# Side-chain changes in a nanobody against an arachnid DUF7041 protein

The target was a DUF7041 domain-containing protein from Arachnida.

Target sequence: MTGEEKVVPITTNPSINDDSCPAVARVSFKAPLFWRQNPTLYFAQIESQFAIAGITKDETKYHHVVAAIETDVIAQVSDIILNPPEELKYEALKERLIEQFADSETHRLKLLLQEL

Starting nanobody, with residues numbered sequentially along each chain: QVQLVESGGGLVQAGGSLRLSCAASGSIGSFNIRGWYRQAPGKERELVAAIFNLGTTYYADSVKGRFTISRDNAKNTVYLQMNSLKPEDTAVYYCNFILYIRRGGRYRRDTYWGKGTPVTVSS

The two are predicted to dock like this:
């Protein structure tokens, strides 16, 4: 029995709270920590991971990203976290994180140019 | 204060096209999210399309490939080009603008709605 198929992982809980839905074990998904140095690449990566995990709902994606953000980053997007839009929560957070941290690449480029 | 004024609705035959406009009056700066909702009789209001500050767009599955959202930032205006219209697109269309602002050290979300422009698509 055990060992012929993937053993049910200790972390297999459906992304929906499935009190009423007994049947399907889901692969546990944990978003990588947000990478402020290249937010565009971070979102390209995590969207691929969402696709692999079958995560399609905007609100579910939003909660995964919020859980992957460290405290100092949350403080910089607190307006969206505390008062999210009714729709498109993930897309709004994604746009804000990209806007807020795009200057990290510009700052790094400036530092590299100074070191020439 | 900010007021949103929709225009461009009306009656059209199935397969036809309409272009909706929504202009914001008042000077309040850039809006973060601009979009269109619709509400058919007896139905809940649903998001149709949205455009973000960076130009990213969203479309409901029911309109993807037929509708195009665009903007003119100089005029504080958003447009919805609706092509290949179907009777199920019949609804009142509302524009919705969302602004996230910081005022006096506080963050808040200001949400603005238009009064709606009816669209009827006859079969």
């Amino acid at each position: 029995m055990t060992g012929e198929e993937k053993v049910v992982p200790i972390t297999t809980n459906p992304s929906i709270n499935d009190d009423s839905c007994p049947a399907v074990a889901r692969v546990s998904f944990k978003a990588p920590l947000f990478w402020r140095q290249n937010p565009t690449l971070y979102f390209a990566q995590i969207e691929s991971q969402f696709a692999i995990a079958g995560i399609t709902k905007d609100e579910t994606k939003y909660h995964h990203v919020v859980a992957a953000i460290e405290t100092d980053v949350i403080a910089q997007v607190s307006d969206i976290i505390l008062n999210p839009p009714e729709e498109l929560k993930y897309e709004a957070l994604k746009e804000r994180l990209i806007e807020q941290f795009a200057d990290s690449e510009t700052h790094r480029l400036k530092l590299l140019l100074q070191e020439l | 204060q900010v007021q949103l004024v929709e225009s461009g609705g009306g009656l059209v035959q199935a397969g036809g096209s309409l272009r909706l406009s929504c202009a914001a009056s008042g000077s309040i700066g850039s809006f973060n999210i601009r979009g269109w909702y619709r509400q058919a009789p007896g139905k809940e209001r649903e998001l149709v399309a949205a455009i973000f500050n960076l130009g990213t767009t969203y479309y409901a599955d029911s309109v993807k490939g037929r509708f195009t959202i665009s903007r003119d930032n100089a005029k504080n205006t958003v447009y919805l080009q609706m092509n290949s219209l179907k009777p199920e697109d019949t609804a009142v269309y509302y524009c919705n603008f969302i602004l996230y602002i910081r005022r006096g050290g506080r963050y808040r979300r200001d949400t603005y709605w238009g009064k709606g422009t009816p669209v009827t698509v006859s079969s």

Binding was never measured, and every structure and outcome described here was a computational prediction.

## The CDR3 and CDR2 contacts

The first variant carried R109L in CDR3, and its predicted affinity fell sharply against the starting design, which remained the reference, or best design so far. Binder Arg109 had lain against target Asn83 and Pro85 and hydrogen-bonded to the backbone of Pro84 in the same loop. The variant could not be placed reliably on the target, plausibly because a leucine side chain cannot donate such a bond.

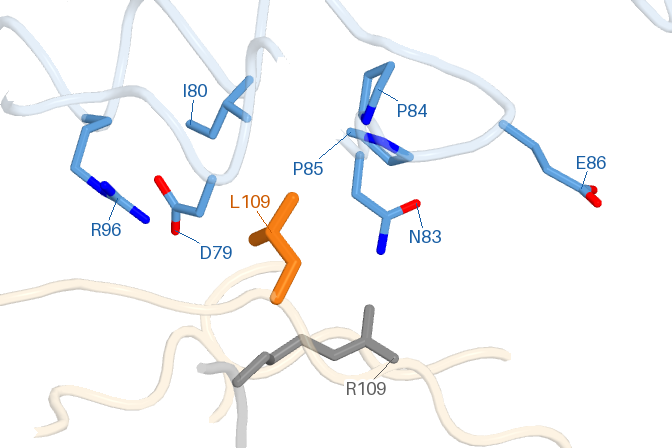
R109L beside target Asn83, Pro84, Pro85 and Glu86, with the old side chain in gray, the new one in orange and target residues in blue. Each close-up shows one of several predicted models, with close polar atoms joined by dashes; the description keeps to bonds found in a majority of the models.

With F52Y, in CDR2, predicted binding was weaker. Binder Phe52 had covered target loop residue Leu88 and the helical residues Glu91, Ala92 and Glu95. Tyrosine adds only a hydroxyl, which may have been hard to accommodate there, although no dependable complex emerged to show this.

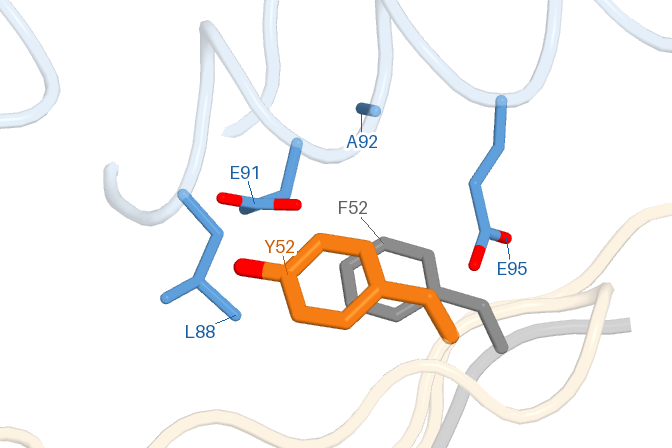
F52Y shown with target Leu88, Glu91, Ala92 and Glu95.

The CDR2 variant T56Y/Y58M was expected to be a much weaker binder. In the reference, binder Thr56 had only grazed target Glu91, while binder Tyr58 had rested on target Leu88. The new contacts were uncertain, and either the added bulk at position 56 or the missing ring at 58 could have been responsible.

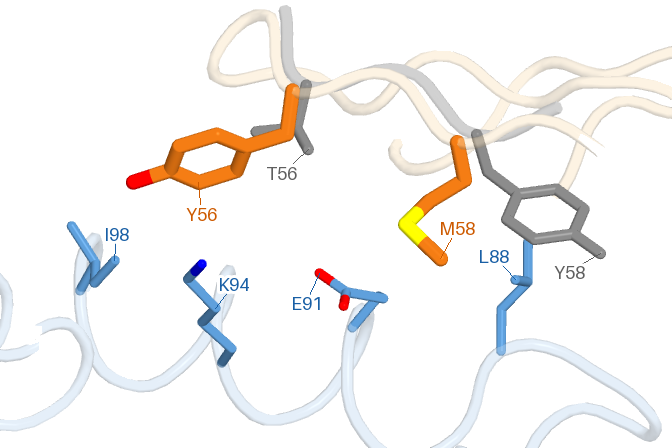
T56Y/Y58M shown with target Leu88, Glu91, Lys94 and Ile98.

Predicted affinity fell with Y100Q/Y107F in CDR3. Binder Tyr100 had packed against target Asp79 and Ile80 and hydrogen-bonded to the target backbone at Asn83, and binder Tyr107 had also met Asp79. The variant gave up a ring at one position and a hydroxyl at the other. It had no well-defined placement, and the two effects could not be separated.

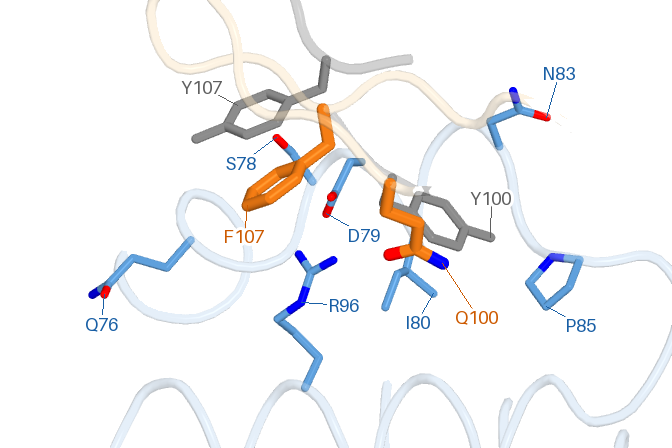
Y100Q/Y107F superimposed on the reference pose, near target Ser78, Asp79, Ile80 and Asn83.

For R109D, predicted binding was much weaker. No reliable arrangement replaced the arginine's contacts with target Asn83, Pro84 and Pro85. Aspartate is short and negatively charged, a likely mismatch near target Glu86. Since neutral leucine had also fared badly, however, the simpler inference was that arginine's reach and hydrogen bonding were missed.

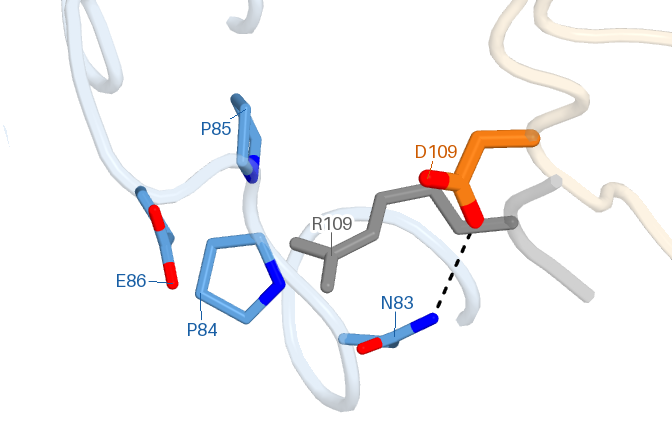
R109D beside the target loop from Asn83 to Glu86.

The pair F52Y/G55E produced a steep fall in predicted affinity and left the binding geometry unresolved. Binder Gly55 had sat just within reach of target Glu95, at the edge of the patch under binder Phe52. Because F52Y alone had cost less, the glutamate probably added to the penalty, perhaps through charge repulsion or by straining a turn suited to glycine.

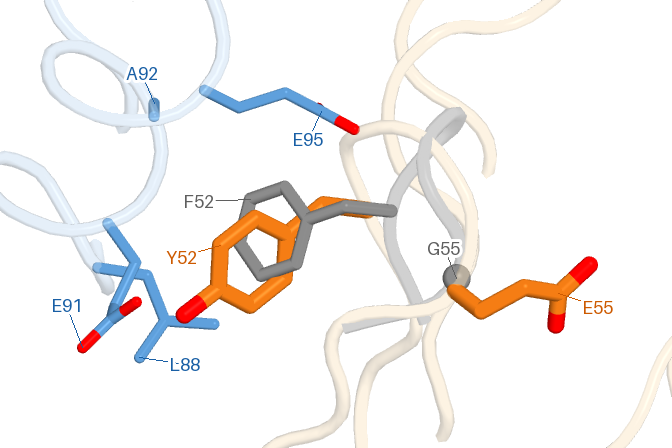
F52Y/G55E superimposed on the reference pose, with target Leu88, Glu91, Ala92 and Glu95.

With F52L, predicted affinity rose sharply, and this variant became the reference. Binder Leu52 kept the phenylalanine's contacts with target Glu91 and Glu95 but not those with Leu88 and Ala92, while binder Thr56 gained a hydrogen bond to target Glu95. A smaller hydrophobic side chain may have let CDR2 settle more favorably around that glutamate, outweighing the lost packing.

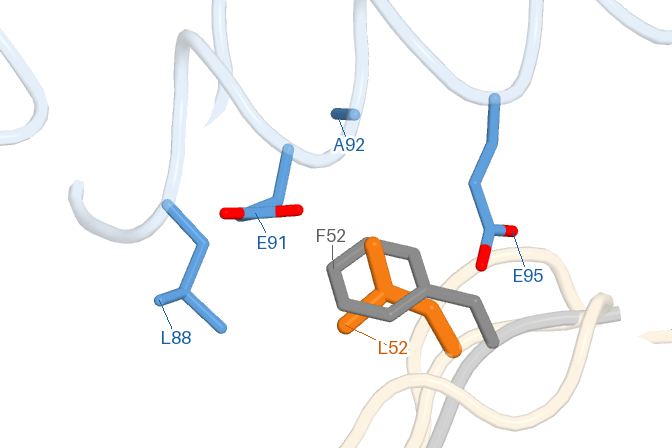
F52L shown with target Leu88, Glu91, Ala92 and Glu95.

Made on the Leu52 reference, Y100H was expected to be a far weaker binder. Binder His100 still touched target Ile80 and, like binder Arg109, gained contact with target Pro85. It lacked the tyrosine's packing against target Asp79 and its bond to the Asn83 backbone. Histidine is both aromatic and polar, but it was probably too short to span the same site.

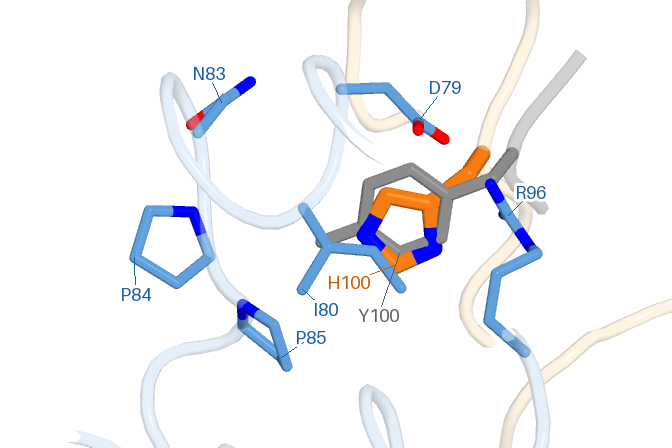
Y100H among target Asp79, Ile80, Asn83 and Pro85.

The CDR2 change L54V weakened predicted binding. Binder Val54 preserved the backbone hydrogen bond and packing with target Glu95, but no longer reached Ile98 and Glu99, a turn further along the helix. Hydrogen bonds from binder Asn53 to target Glu99 and from binder Thr56 to target Glu95 also disappeared, suggesting that leucine's extra length helped to seat the whole loop.

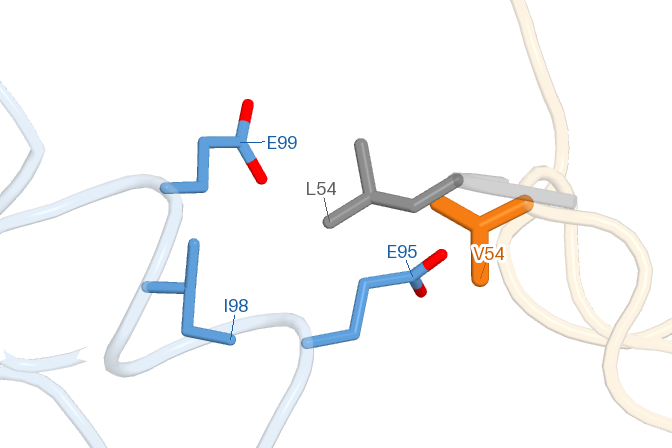
L54V beside target Glu95, Ile98 and Glu99.

When L52F/R106S was introduced, predicted affinity fell. The restored binder Phe52 recovered its contacts with target Leu88 and Ala92, and binder Arg109 gained one with target Pro85, but the bond from binder Thr56 to target Glu95 was lost. Neither residue at CDR3 position 106 engaged the target consistently. Given the result for F52L alone, the return to phenylalanine was the likelier cause.

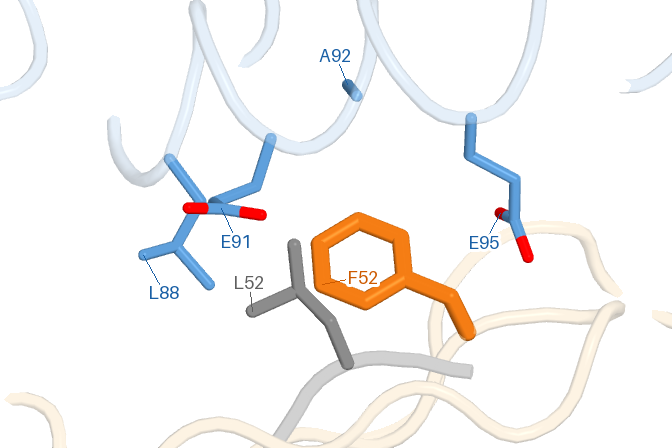
L52F shown with target Leu88, Glu91, Ala92 and Glu95.

## Around target Asp79 and the Asn83 loop

Predicted binding was far weaker for G55A/R109I. Binder Ala55, like the glycine, only brushed target Glu95. Binder Ile109 stayed against target Asn83 but made no bond to the Pro84 backbone, and binder Tyr100 lost its bond to the Asn83 backbone. A new salt bridge between framework Arg45 and target Glu86 evidently did not compensate. The contacts pointed to position 109, although neither change was tested alone.

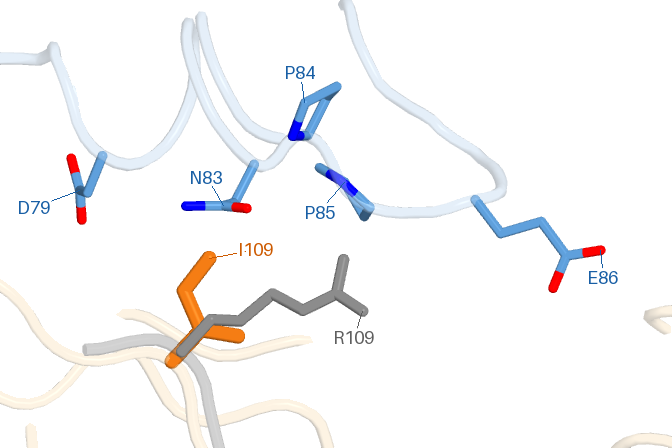
R109I beside target Asn83, Pro84, Pro85 and Glu86.

The CDR3 variant Y100V/R102G showed a large fall in predicted affinity and could not be positioned with confidence. Binder Arg102 had only skimmed target Ala75, Gln76, Val77 and Asp79, whereas binder Tyr100 had been closely engaged with target Asp79, Ile80 and Asn83. Valine was unlikely to reproduce those interactions, and the glycine may also have loosened the loop.

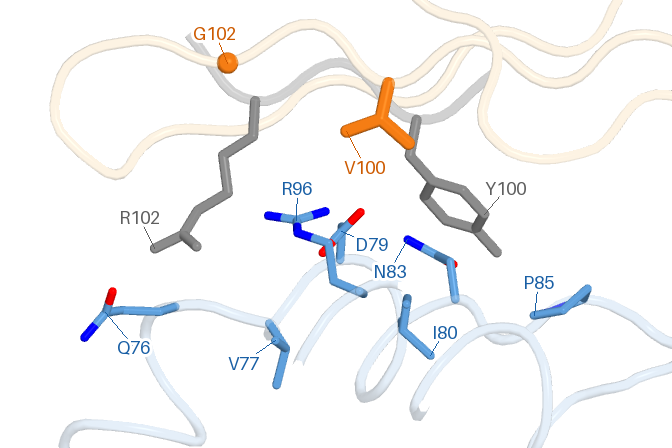
Y100V/R102G shown with target Gln76, Val77, Asp79, Ile80 and Asn83.

The single change Y100L was expected to give a much weaker binder. Leucine offers hydrophobic bulk, but neither a flat ring to lay against target Asp79 and Ile80 nor a polar tip for the Asn83 backbone. Its contacts could not be established, but the outcome implied that hydrophobicity alone was insufficient here.

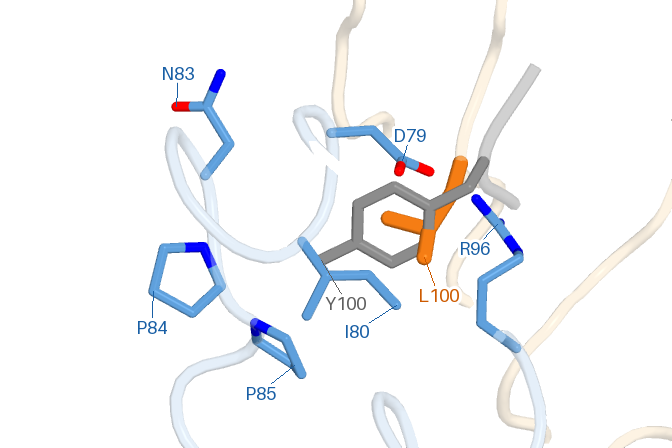
Y100L among target Asp79, Ile80, Asn83 and Pro85.

For Y100F, predicted affinity fell steeply. Binder Phe100 packed against target Ile80 and Pro85, losing the Asp79 contact and the Asn83 backbone bond, much as histidine had. Elsewhere, binder Arg109 gained contact with target Pro85, and binder Thr56 lost its bond to target Glu95. Because only a hydroxyl had been removed, this was the clearest evidence that the group mattered, probably by tethering the ring to the target backbone.

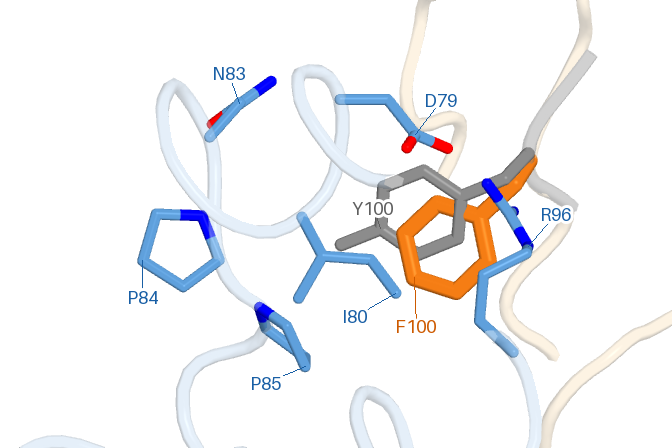
Y100F among target Asp79, Ile80, Asn83 and Pro85.

## The Glu95 helix and the CDR3 flank

Predicted binding was stronger with F31Y/Y107P, and both changes joined Leu52 in the new reference. In CDR1, Phe31 had made no consistent contact, whereas Tyr31 hydrogen-bonded to target Glu95 and packed against it and Arg96. In CDR3, Pro107 kept the tyrosine's contact with target Asp79 but not that with Ser78. Binder Leu52 also gained target Ala92, while binder Leu54 lost target Ile98. The new hydroxyl offered a natural explanation, but proline may have stiffened CDR3, and neither change could be credited alone.

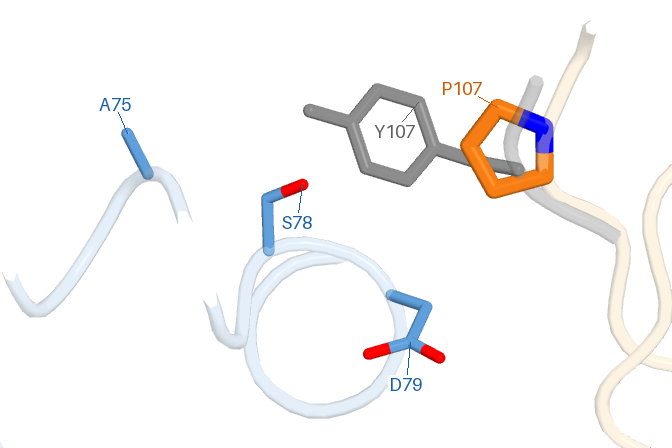
Y107P beside target Ala75, Ser78 and Asp79.

Against this reference, L52N/R109T lowered predicted affinity greatly. Binder Leu52 had lain on target Glu91, Ala92 and Glu95, and binder Arg109 had formed a salt bridge with target Glu86 in addition to its Asn83 packing and Pro84 backbone bond. Asparagine is close to leucine in size but polar, and threonine lacks arginine's length and charge. Both sites may have suffered, though the modelled complex was too uncertain to tell.

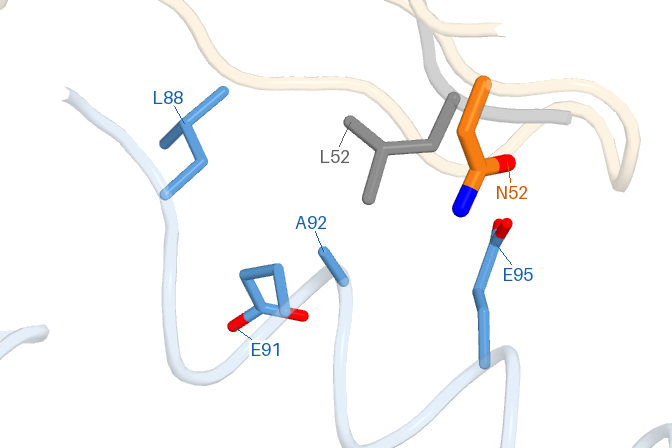
L52N superimposed on the reference pose, with target Leu88, Glu91, Ala92 and Glu95.

The CDR2 variant N53S was expected to be a stronger binder and became the reference. Binder Ser53 made the same hydrogen bond to target Glu95 as the asparagine had, through its backbone. A smaller side chain may have suited the turn, but the contacts did not explain the gain.

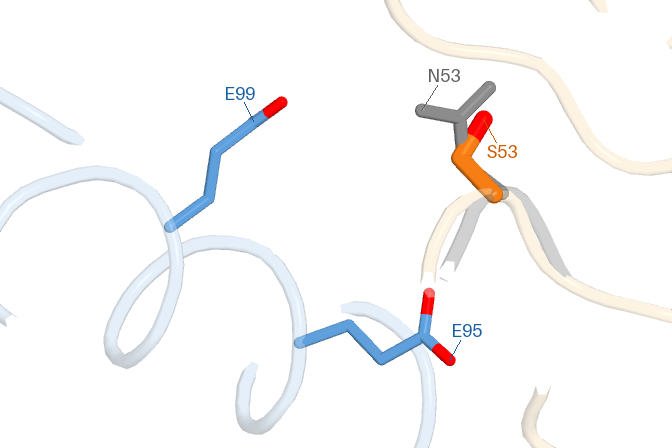
N53S beside target Glu95 and Glu99.

With Y100L/P107R on the Ser53 reference, predicted binding was far weaker. The changes replaced binder Tyr100, which had engaged target Asp79, Ile80 and Asn83, and binder Pro107, which had rested on Asp79. An arginine might in principle pair with that aspartate, but no trustworthy complex was obtained. Y100L alone had been very costly on an earlier reference, so little could be inferred about Arg107 except that it offered no rescue.

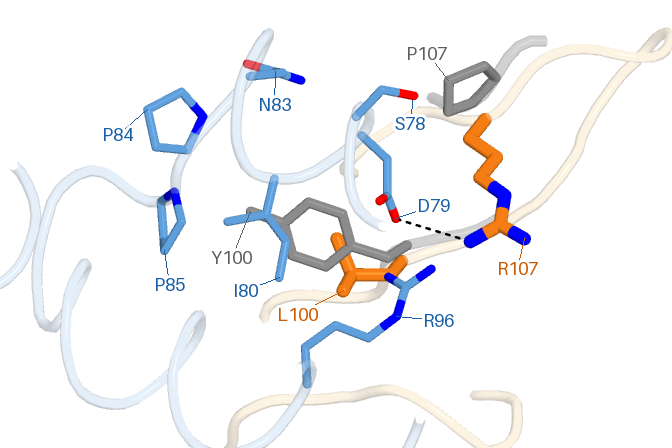
Y100L/P107R shown with target Ser78, Asp79, Ile80 and Asn83.

## The interface as a whole

The best design overall carried F31Y/F52L/N53S/Y107P. Its predicted binding was much stronger than that of the starting nanobody, and its interface was modelled with confidence.

Final sequence: QVQLVESGGGLVQAGGSLRLSCAASGSIGSYNIRGWYRQAPGKERELVAAILSLGTTYYADSVKGRFTISRDNAKNTVYLQMNSLKPEDTAVYYCNFILYIRRGGRPRRDTYWGKGTPVTVSS

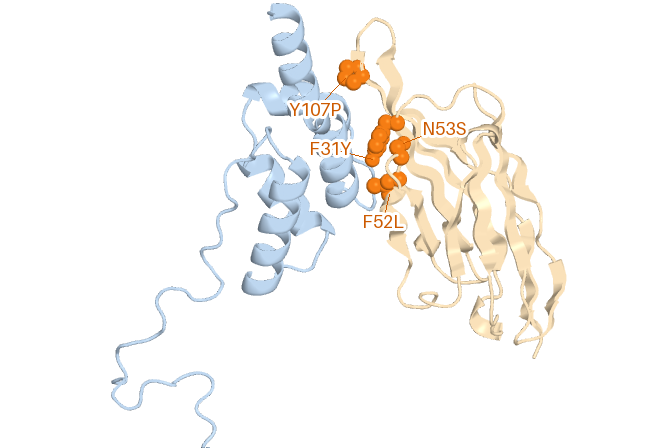
The final complex, with the target in pale blue, the binder in pale orange and the side chains that differ from the start as orange spheres.

The predictions favored a binder that surrounded target Glu95 with hydrogen bonds. In the final design these came from binder Tyr31, the Thr56 side chain and the CDR2 backbone from Ser53 to Thr56. Leucine was preferred to an aromatic ring at binder position 52, serine to asparagine at 53, and leucine to valine at 54, where it reached target Ile98 and Glu99. Tyr31 and Pro107 were supported only as a pair.

Along target residues Asp79 to Glu86, the predictions favored long side chains able to bond to the target backbone: tyrosine, with both ring and hydroxyl, at binder position 100, and arginine at 109, which also paired with target Glu86. Further packing came from binder Ile33 on target Pro85, framework Leu47 on target Glu87 and Leu88, and binder Tyr58 on Leu88, although none of these was varied alone.

The changes to avoid, on this computed evidence, were replacing binder Tyr100 or Arg109, enlarging Leu52 and shortening Leu54. Paired changes argued more tentatively against an acidic residue at position 55 and against disturbing Thr56 and Tyr58. Broader packing did not by itself raise predicted affinity, and the favored side chains were those that fitted while preserving the hydrogen bonds to target Glu95 and to the backbone of Asn83 and Pro84.